# Nanobody design against a bacterial phosphotyrosine protein phosphatase I domain-containing protein

Target sequence: MKKILFVCTGNSCRSPMAEGLLEKMFEEKGIQNIEVFSAGINPVPGEPPARDAIEVLRREGVDISNHRGAYITYDLISQADLILVMGKTHKEKILAMGPQVKGRIFLLREFAGDWTEDENLDITDPIGQPISVYEKCLLEIKNALKKALPKIIEMVEEPDGNSNRK

Starting nanobody, numbered sequentially rather than by an antibody scheme: QVQLVETGGGSVQAGDSLTLSCAASERIEDLQIIGWYRQVPGKEREPVAALYVGFSLGNYADSVEGRFTISRDNAKNTMYLRMSSLKPEDTAVYYCAAGDATESGFKFGYWGQGTQVTVSS

Backbone model:
């Protein structure tokens, strides 16, 4: 069972949207033996996703309304096989929490293949903005996941025999 | 410090294949990312391919997608760029690069000195 963790600040928009979209992509391809999670570095625990995040995902046929905000923990990052964060601040905080994840944590856009090391690869927080900004955020996440999907599938299909993760 | 040395450059005709090699002075599996860039004189260096160490599928510039393949051999401490269906516009100095994660994304902190690839029409 491979575990994929998405991280943003509030765990109320960007990371639950990524979680739901990736789950949908796996369902469409019949991929099993995967768990997808999301968490935040500063969530409101137990709160549902932002209303506009729920709505734009619903238009894609994805229901995230049952998601509840959760704090990132050392146990979560330790158990994840791949950690995809929405911005550089998230990556910095996760590495400070558990430096051993260095080889399996990436900004989502860098993992998707954006090349410019000096450009801002953050996925901007849409909170407090009109629904059109949520739509742009959704599209950015969806496109990045589509580009990342072949590498994610390779990881999920990798045999777990004598894995060095023991 | 990681030292990188490219080999395998040369002159070929359009449609030919060529494989570049890059030997590393440190273990490749201790890096996060490896890659290839190219530069035409008078222009900025541009990305060609990158590979996260731990995965076998690379990322490619649109201009080389489907024609070039990045790979590595950890036992030989060497990364490769297999270039097929070469075009005159692929003529450039090719650099291998390696790096680690930063808070701002990738930082390719280690660079080779480059190898010339010339594709004649």
């Amino acid at each position: 069972m491979k575990k994929i963790l998405f991280v943003c600040t509030g765990n109320s928009c960007r990371s639950p949207m990524a979680e739901g979209l990736l789950e949908k992509m796996f369902e469409e391809k019949g991929i099993q033996n995967i768990e997808v999670f999301s968490a935040g570095i500063n969530p409101v625990p137990g709160e549902p996703p932002a209303r506009d995040a729920i709505e734009v995902l619903r238009r894609e046929g994805v229901d995230i309304s049952n998601h509840r905000g959760a704090y990132i923990t050392y146990d979560l990052i330790s158990q994840a096989d791949l950690i995809l964060v929405m911005g550089k601040t998230h990556k910095e905080k996760i590495l400070a929490m558990g430096p051993q994840v260095k080889g399996r944590i990436f900004l989502l856009r860098e993992f998707a293949g954006d090349w410019t090391e000096d450009e801002n690869l953050d996925i901007t927080d849409p909170i407090g903005q009109p629904i059109s900004v949520y739509e742009k955020c959704l599209l950015e996440i969806k496109n990045a996941l589509k580009k990342a999907l072949p590498k994610i599938i390779e990881m999920v299909e990798e045999p777990d025999g004598n894995s060095n993760r023991k | 410090q990681v030292q990188l040395v490219e080999t395998g450059g040369g002159s070929v005709q359009a449609g030919d294949s060529l494989t570049l090699s890059c030997a590393a002075s440190e273990r490749i599996e201790d890096l996060q990312i490896i890659g290839w860039y190219r530069q035409v004189p008078g222009k900025e260096r541009e990305p060609v391919a990158a590979l996260y160490v731990g995965f076998s599928l690379g990322n490619y510039a649109d201009s080389v997608e489907g024609r070039f393949t990045i790979s590595r051999d950890n036992a030989k401490n060497t990364m490769y760029l297999r270039m097929s269906s070469l075009k005159p516009e692929d003529t450039a100095v090719y650099y291998c690069a390696a790096g680690d994660a930063t808070e701002s994304g990738f930082k390719f902190g280690y660079w080779g000195q480059g190898t010339q690839v010339t594709v004649s029409s």

All structures and changes in binding described here came from computation, and none was measured.

## CDR contacts with the target's lysines and aromatic patch

Round 1 mutated the nanobody with Q32I, A101K and E103R. Q32 had grazed target K102, A101 had grazed target K91, and E103 had rested against target E92. The variant was predicted to bind far more weakly, so the starting design remained the incumbent. No reliable complex emerged. Added positive charge near the target's lysines may have been unfavorable, but no mutation was tested alone.

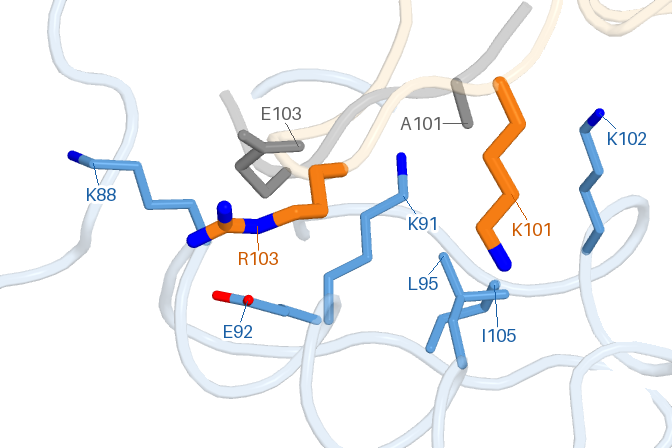
A101K and E103R overlaid on the earlier pose near target K91, E92 and K102, with old side chains in gray, new ones in orange and target residues in blue. These views use one predicted model apiece and draw its polar contacts as dashes; a bond that most other predictions lack is treated as absent in the text.

Round 2 combined Q32E, Y52F and K107R. Q32 had only brushed target K102, and K107 had no lasting contact. Y52 had lain against target F106, E110 and F111, hydrogen bonding to the E110 backbone. Predicted binding tightened, and this variant became the incumbent. F52 kept the packing without the hydrogen bond, R107 found no steady partner, and E32 formed a salt bridge with target K91 despite lying near target E110. The new charge pair plausibly helped, though its share was not isolated.

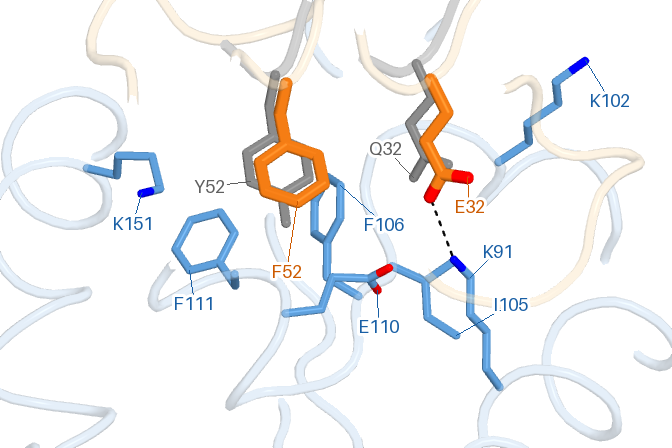
Y52F and Q32E with target K91, F106, E110 and F111.

Round 3 tried F55I, N59L, A101G and G105E. F55 had packed against target F106, F111 and K151, while N59 had touched target G113 and W115 and hydrogen bonded to K151. A101 had leaned on target K102, and G105 had skimmed target K91. Binding was predicted to be much weaker, and the mutations were dropped. With no dependable model of the complex, the cause remained unclear.

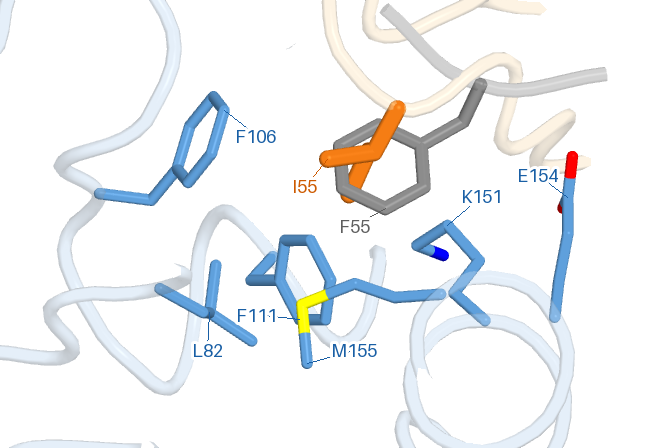
F55I overlaid on the earlier pose beside target F106, F111 and K151.

Round 4 introduced F55L, G99K, T102S and E103L. Of the old residues, only F55 had held steady contacts, with target F106, F111 and K151. The variant was predicted to bind more tightly and took over as incumbent. In a shifted pose, L55 met target R104, F106 and F111, and K99 formed a salt bridge with target E110, which L103 also grazed. S102 had no steady partner, while binder N59 gained a hydrogen bond to the backbone of target G113. Pairing a lysine with the acid while keeping the aromatic patch covered may explain the gain.

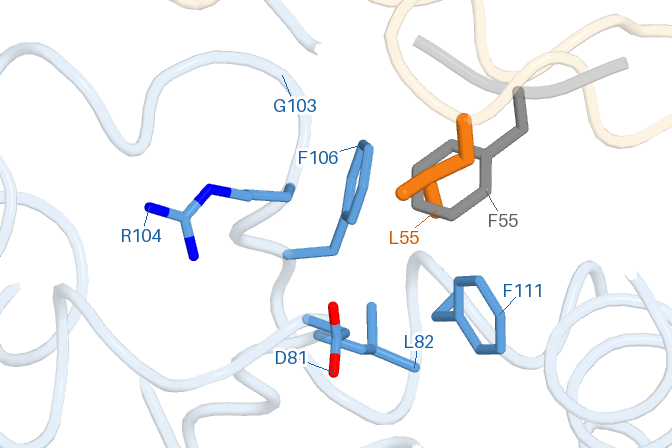
F55L with target R104, F106 and F111, the old binder overlaid on the new pose.

## CDR2 around target F111 and K151

Round 5 made F52N, G54N and N59Y. F52 had sat against target F106, F111 and K151, and G54 had just reached target G103. N59 had touched target W115 and hydrogen bonded to target G113 and K151. Far weaker binding was predicted, and the incumbent stayed. The variant could not be placed reliably. Trading an aromatic ring for a small amide may have left the target's phenylalanines poorly covered.

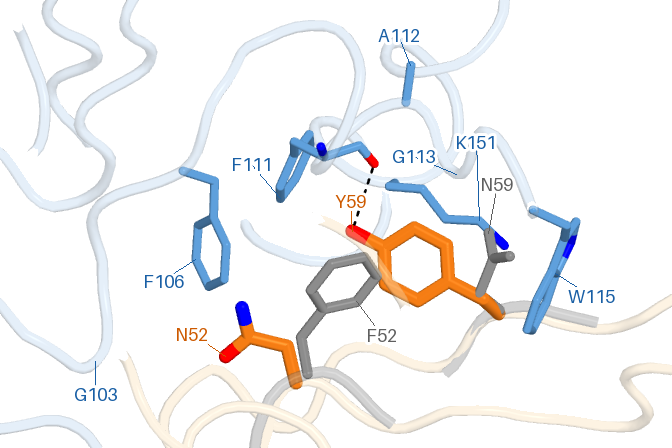
N59Y and F52N with target F106, F111, W115 and K151.

Round 6 tested L57V alone, where the leucine had contacted target F111, K151 and E154. The variant was predicted to bind about as tightly, and L57 was kept. Valine touched target K151 and M155, suggesting that a smaller aliphatic group could exchange some contacts for others at little cost.

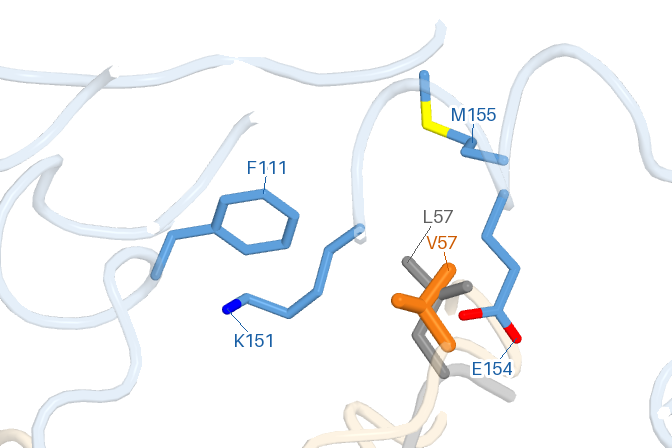
L57V with target F111, K151, E154 and M155.

Round 7 brought together F52D, L57E and K99G. F52 and L57 had both packed against target F111 and K151, among other residues, and K99 had paired with target E110. The prediction was for much weaker binding, so none was retained. No trustworthy pose was found. Burying carboxylates against a nonpolar patch is costly, and losing the salt bridge probably added to that penalty.

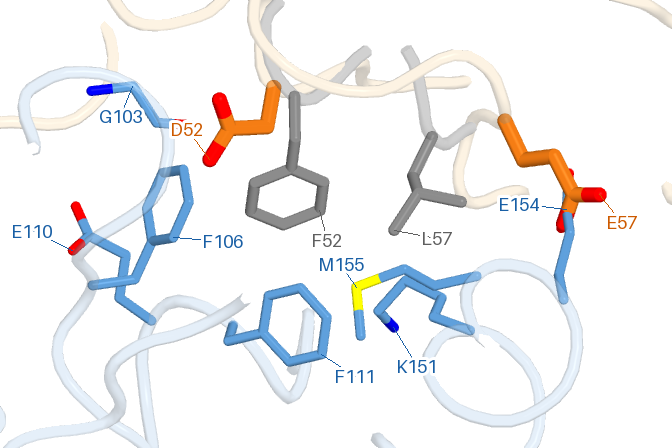
L57E and F52D overlaid on the earlier pose near target F106, F111, K151 and E154.

## CDR3 and the loop around target W115

Round 8 made the single mutation F106I in the binder, whose F106 had rested on target G113 and W115. The variant was predicted to bind more weakly and was set aside. Isoleucine touched target T116 instead, and the hydrogen bonds from binder N59 to target G113 and from binder G105 to target E110 disappeared. The β-branched side chain may have seated poorly along this loop.

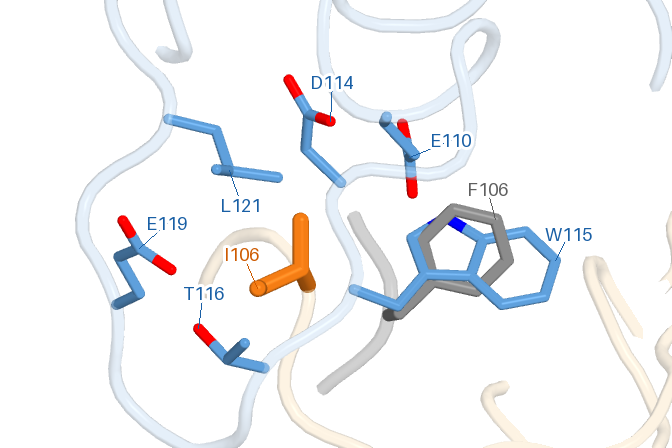
Binder F106I with target E110, W115 and T116, the old binder overlaid on the new pose.

Round 9 replaced the same ring, the neighbor of target G113 and W115, through F106Q. Predicted binding was essentially unchanged, and the incumbent stood. Glutamine only brushed target K88 and E119, but the pose moved, bringing binder I33 and K99 against target E110 and binder F52 against target W115. Those contacts may have compensated, so an aromatic ring here did not appear essential.

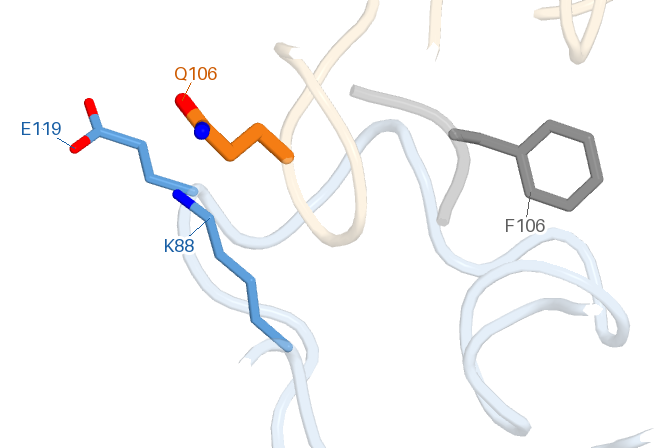
Binder F106Q with target K88 and E119, the old binder overlaid on the new pose.

## The aromatic patch and its borders

Round 10 combined G54P, L55D, S104L and F106L. G54 had grazed target G103, and L55 had covered target R104, F106 and F111. S104 had lightly touched target K88, E110, E119 and L121, while binder F106 had lain on target G113 and W115. The variant was predicted to bind far more weakly and was discarded. It gave no reliable complex. An acid facing the aromatic patch or a proline constraining CDR2 could each have contributed.

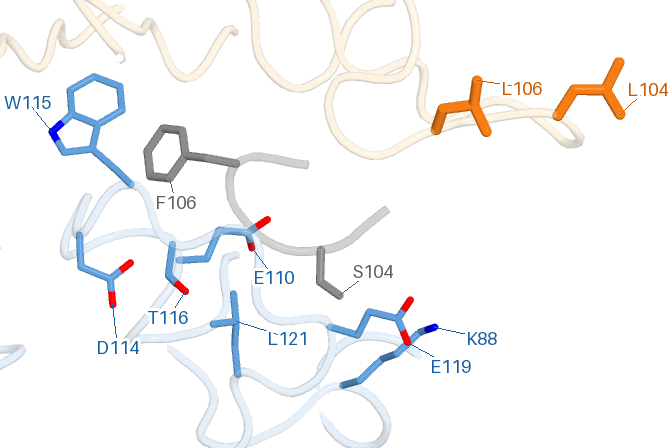
Binder F106L and S104L overlaid on the earlier pose near target K88, E110, W115 and E119.

Round 11 tried E32Q, L57Y and G105N. E32 had paired with target K91, L57 had touched target F111, K151 and E154, and the G105 backbone had hydrogen bonded to target E110. Predicted binding weakened sharply, leaving the incumbent in place. In a shifted pose, Q32 hydrogen bonded to target K91 and the backbones of K102 and I105. Y57 bonded to the backbone of target K151 but lacked the F111 contact, and N105 only grazed target E110. The new hydrogen bonds apparently could not make up for the interactions lost.

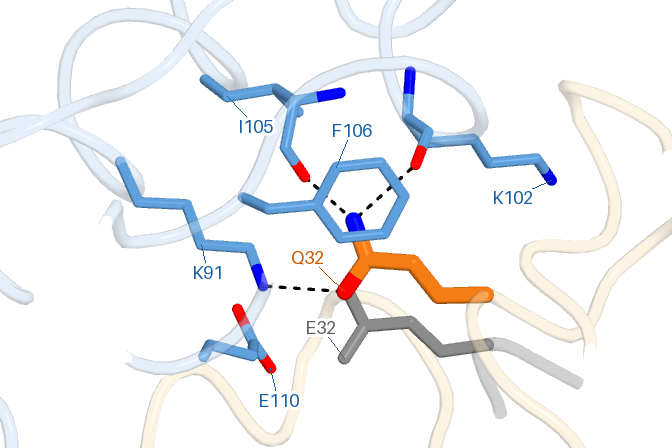
E32Q with target K91, K102, I105 and F106.

Round 12 tested L57R, replacing the leucine that had lain against target F111, K151 and E154. This one mutation was predicted to make binding much weaker, and it was rejected. No credible pose resulted. Although target E154 offered a possible partner, a long, charged side chain probably fitted badly between target F111 and K151, where leucine and valine had both been accommodated.

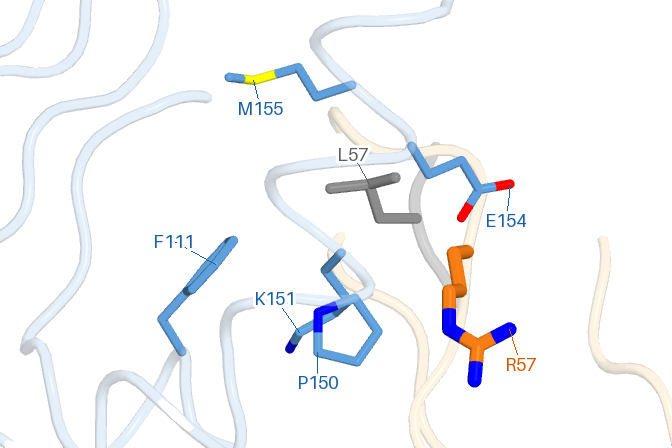
L57R with target F111, K151, E154 and M155.

Round 13 made L55F, K99Q and F106G. L55 had contacted target R104, F106 and F111, K99 had paired with target E110, and binder F106 had touched target G113 and W115. The variant was predicted to bind more weakly and was not kept. As the pose shifted, F55 added target L82 and M155 to those contacts, Q99 hydrogen bonded to target E110, and G106 held no steady contact. The losses in CDR3 may have outweighed the broader packing at position 55.

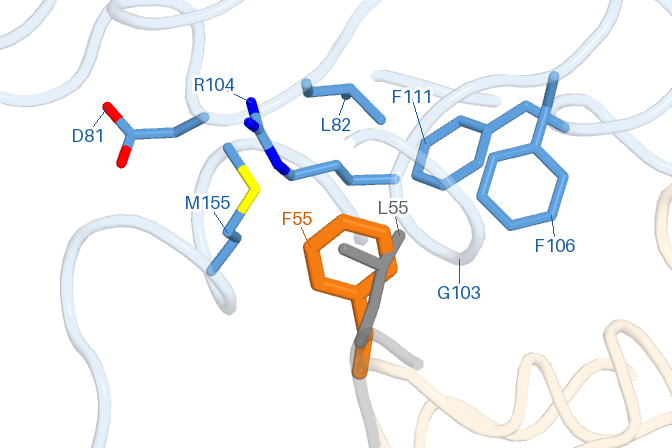
L55F with target L82, R104, F106, F111 and M155.

Round 14 introduced E32S, F52I, G54V and L55F. E32 had bridged to target K91, G54 had skimmed target G103, and F52 and L55 had shared target F106 and F111. Much weaker binding was predicted, and the incumbent remained. The binder shifted, with S32 only brushing target F106 and V54 resting on target G103. I52 still touched both target phenylalanines, but F55 lay on target L82, R104 and M155 instead. The missing salt bridge and thinner coverage of the patch were plausible causes.

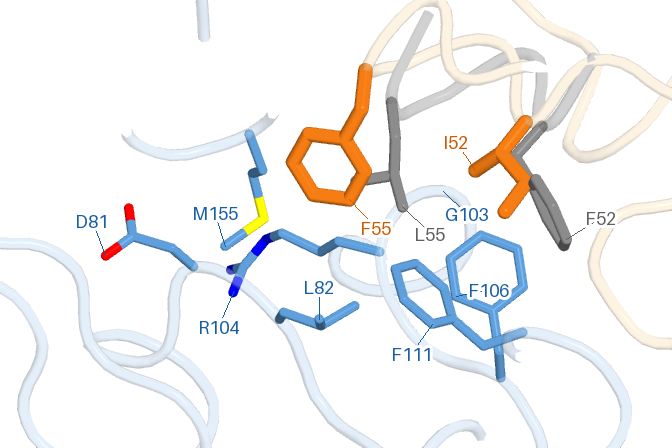
L55F and F52I with target L82, R104, F106, F111 and M155.

Round 15 tested N59M. The asparagine had packed against target W115 and hydrogen bonded to target K151 and the G113 backbone. The variant was predicted to bind more tightly and became the incumbent. Methionine packed against all three residues. Elsewhere, binder D30 gained a salt bridge with target K102 and binder L55 reached target L82, although binder K99 drew near the like charge of target K91. A flexible, unbranched nonpolar chain seemingly suited this site better than the amide. Leucine and tyrosine had appeared here only alongside other mutations, in variants predicted to bind far more weakly.

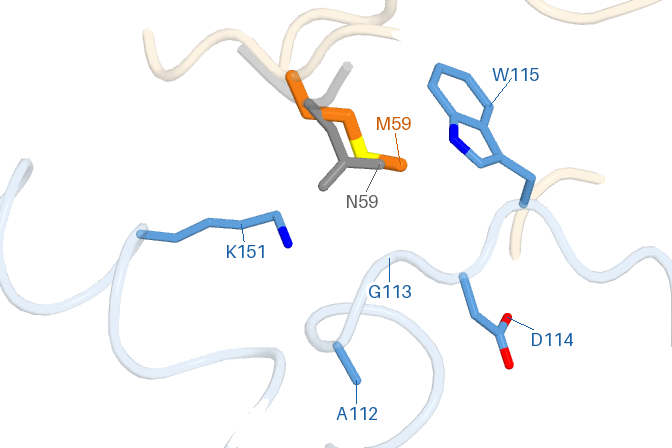
N59M with target G113, W115 and K151.

## The whole interface

The best design came from round 15 and was predicted to bind far more tightly than the start, with a confidently modelled interface. It carried Q32E, Y52F, F55L, N59M, G99K, T102S, E103L and K107R.

Final sequence: QVQLVETGGGSVQAGDSLTLSCAASERIEDLEIIGWYRQVPGKEREPVAALFVGLSLGMYADSVEGRFTISRDNAKNTMYLRMSSLKPEDTAVYYCAAKDASLSGFRFGYWGQGTQVTVSS

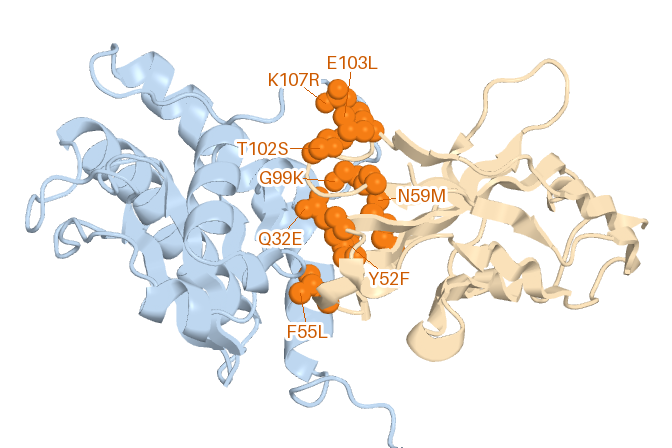
The final complex, with the target in pale blue, the binder in pale orange and side chains that differ from the start as orange spheres.

The predictions favored a nonpolar CDR2 over target F106 and F111, with phenylalanine at binder position 52, leucine at 55, and leucine or valine at 57. They preferred methionine at 59, which joined binder P47, A50 and F106 around target W115 and was the only gain traced to a single mutation. Around this core they favored complementary charges, pairing binder D30, E32 and K99 with target K102, K91 and E110, respectively. Binder G105 added a backbone hydrogen bond to target E110, and binder R107 lay against target E117 and E119.

The clearest things to avoid in the binder were arginine at 57 and isoleucine at 106, each tested alone. Variants that put charged or small polar residues at 52 or 55, or gave up E32 or K99, were also consistently predicted to bind more weakly, though those mutations always came in combination with others.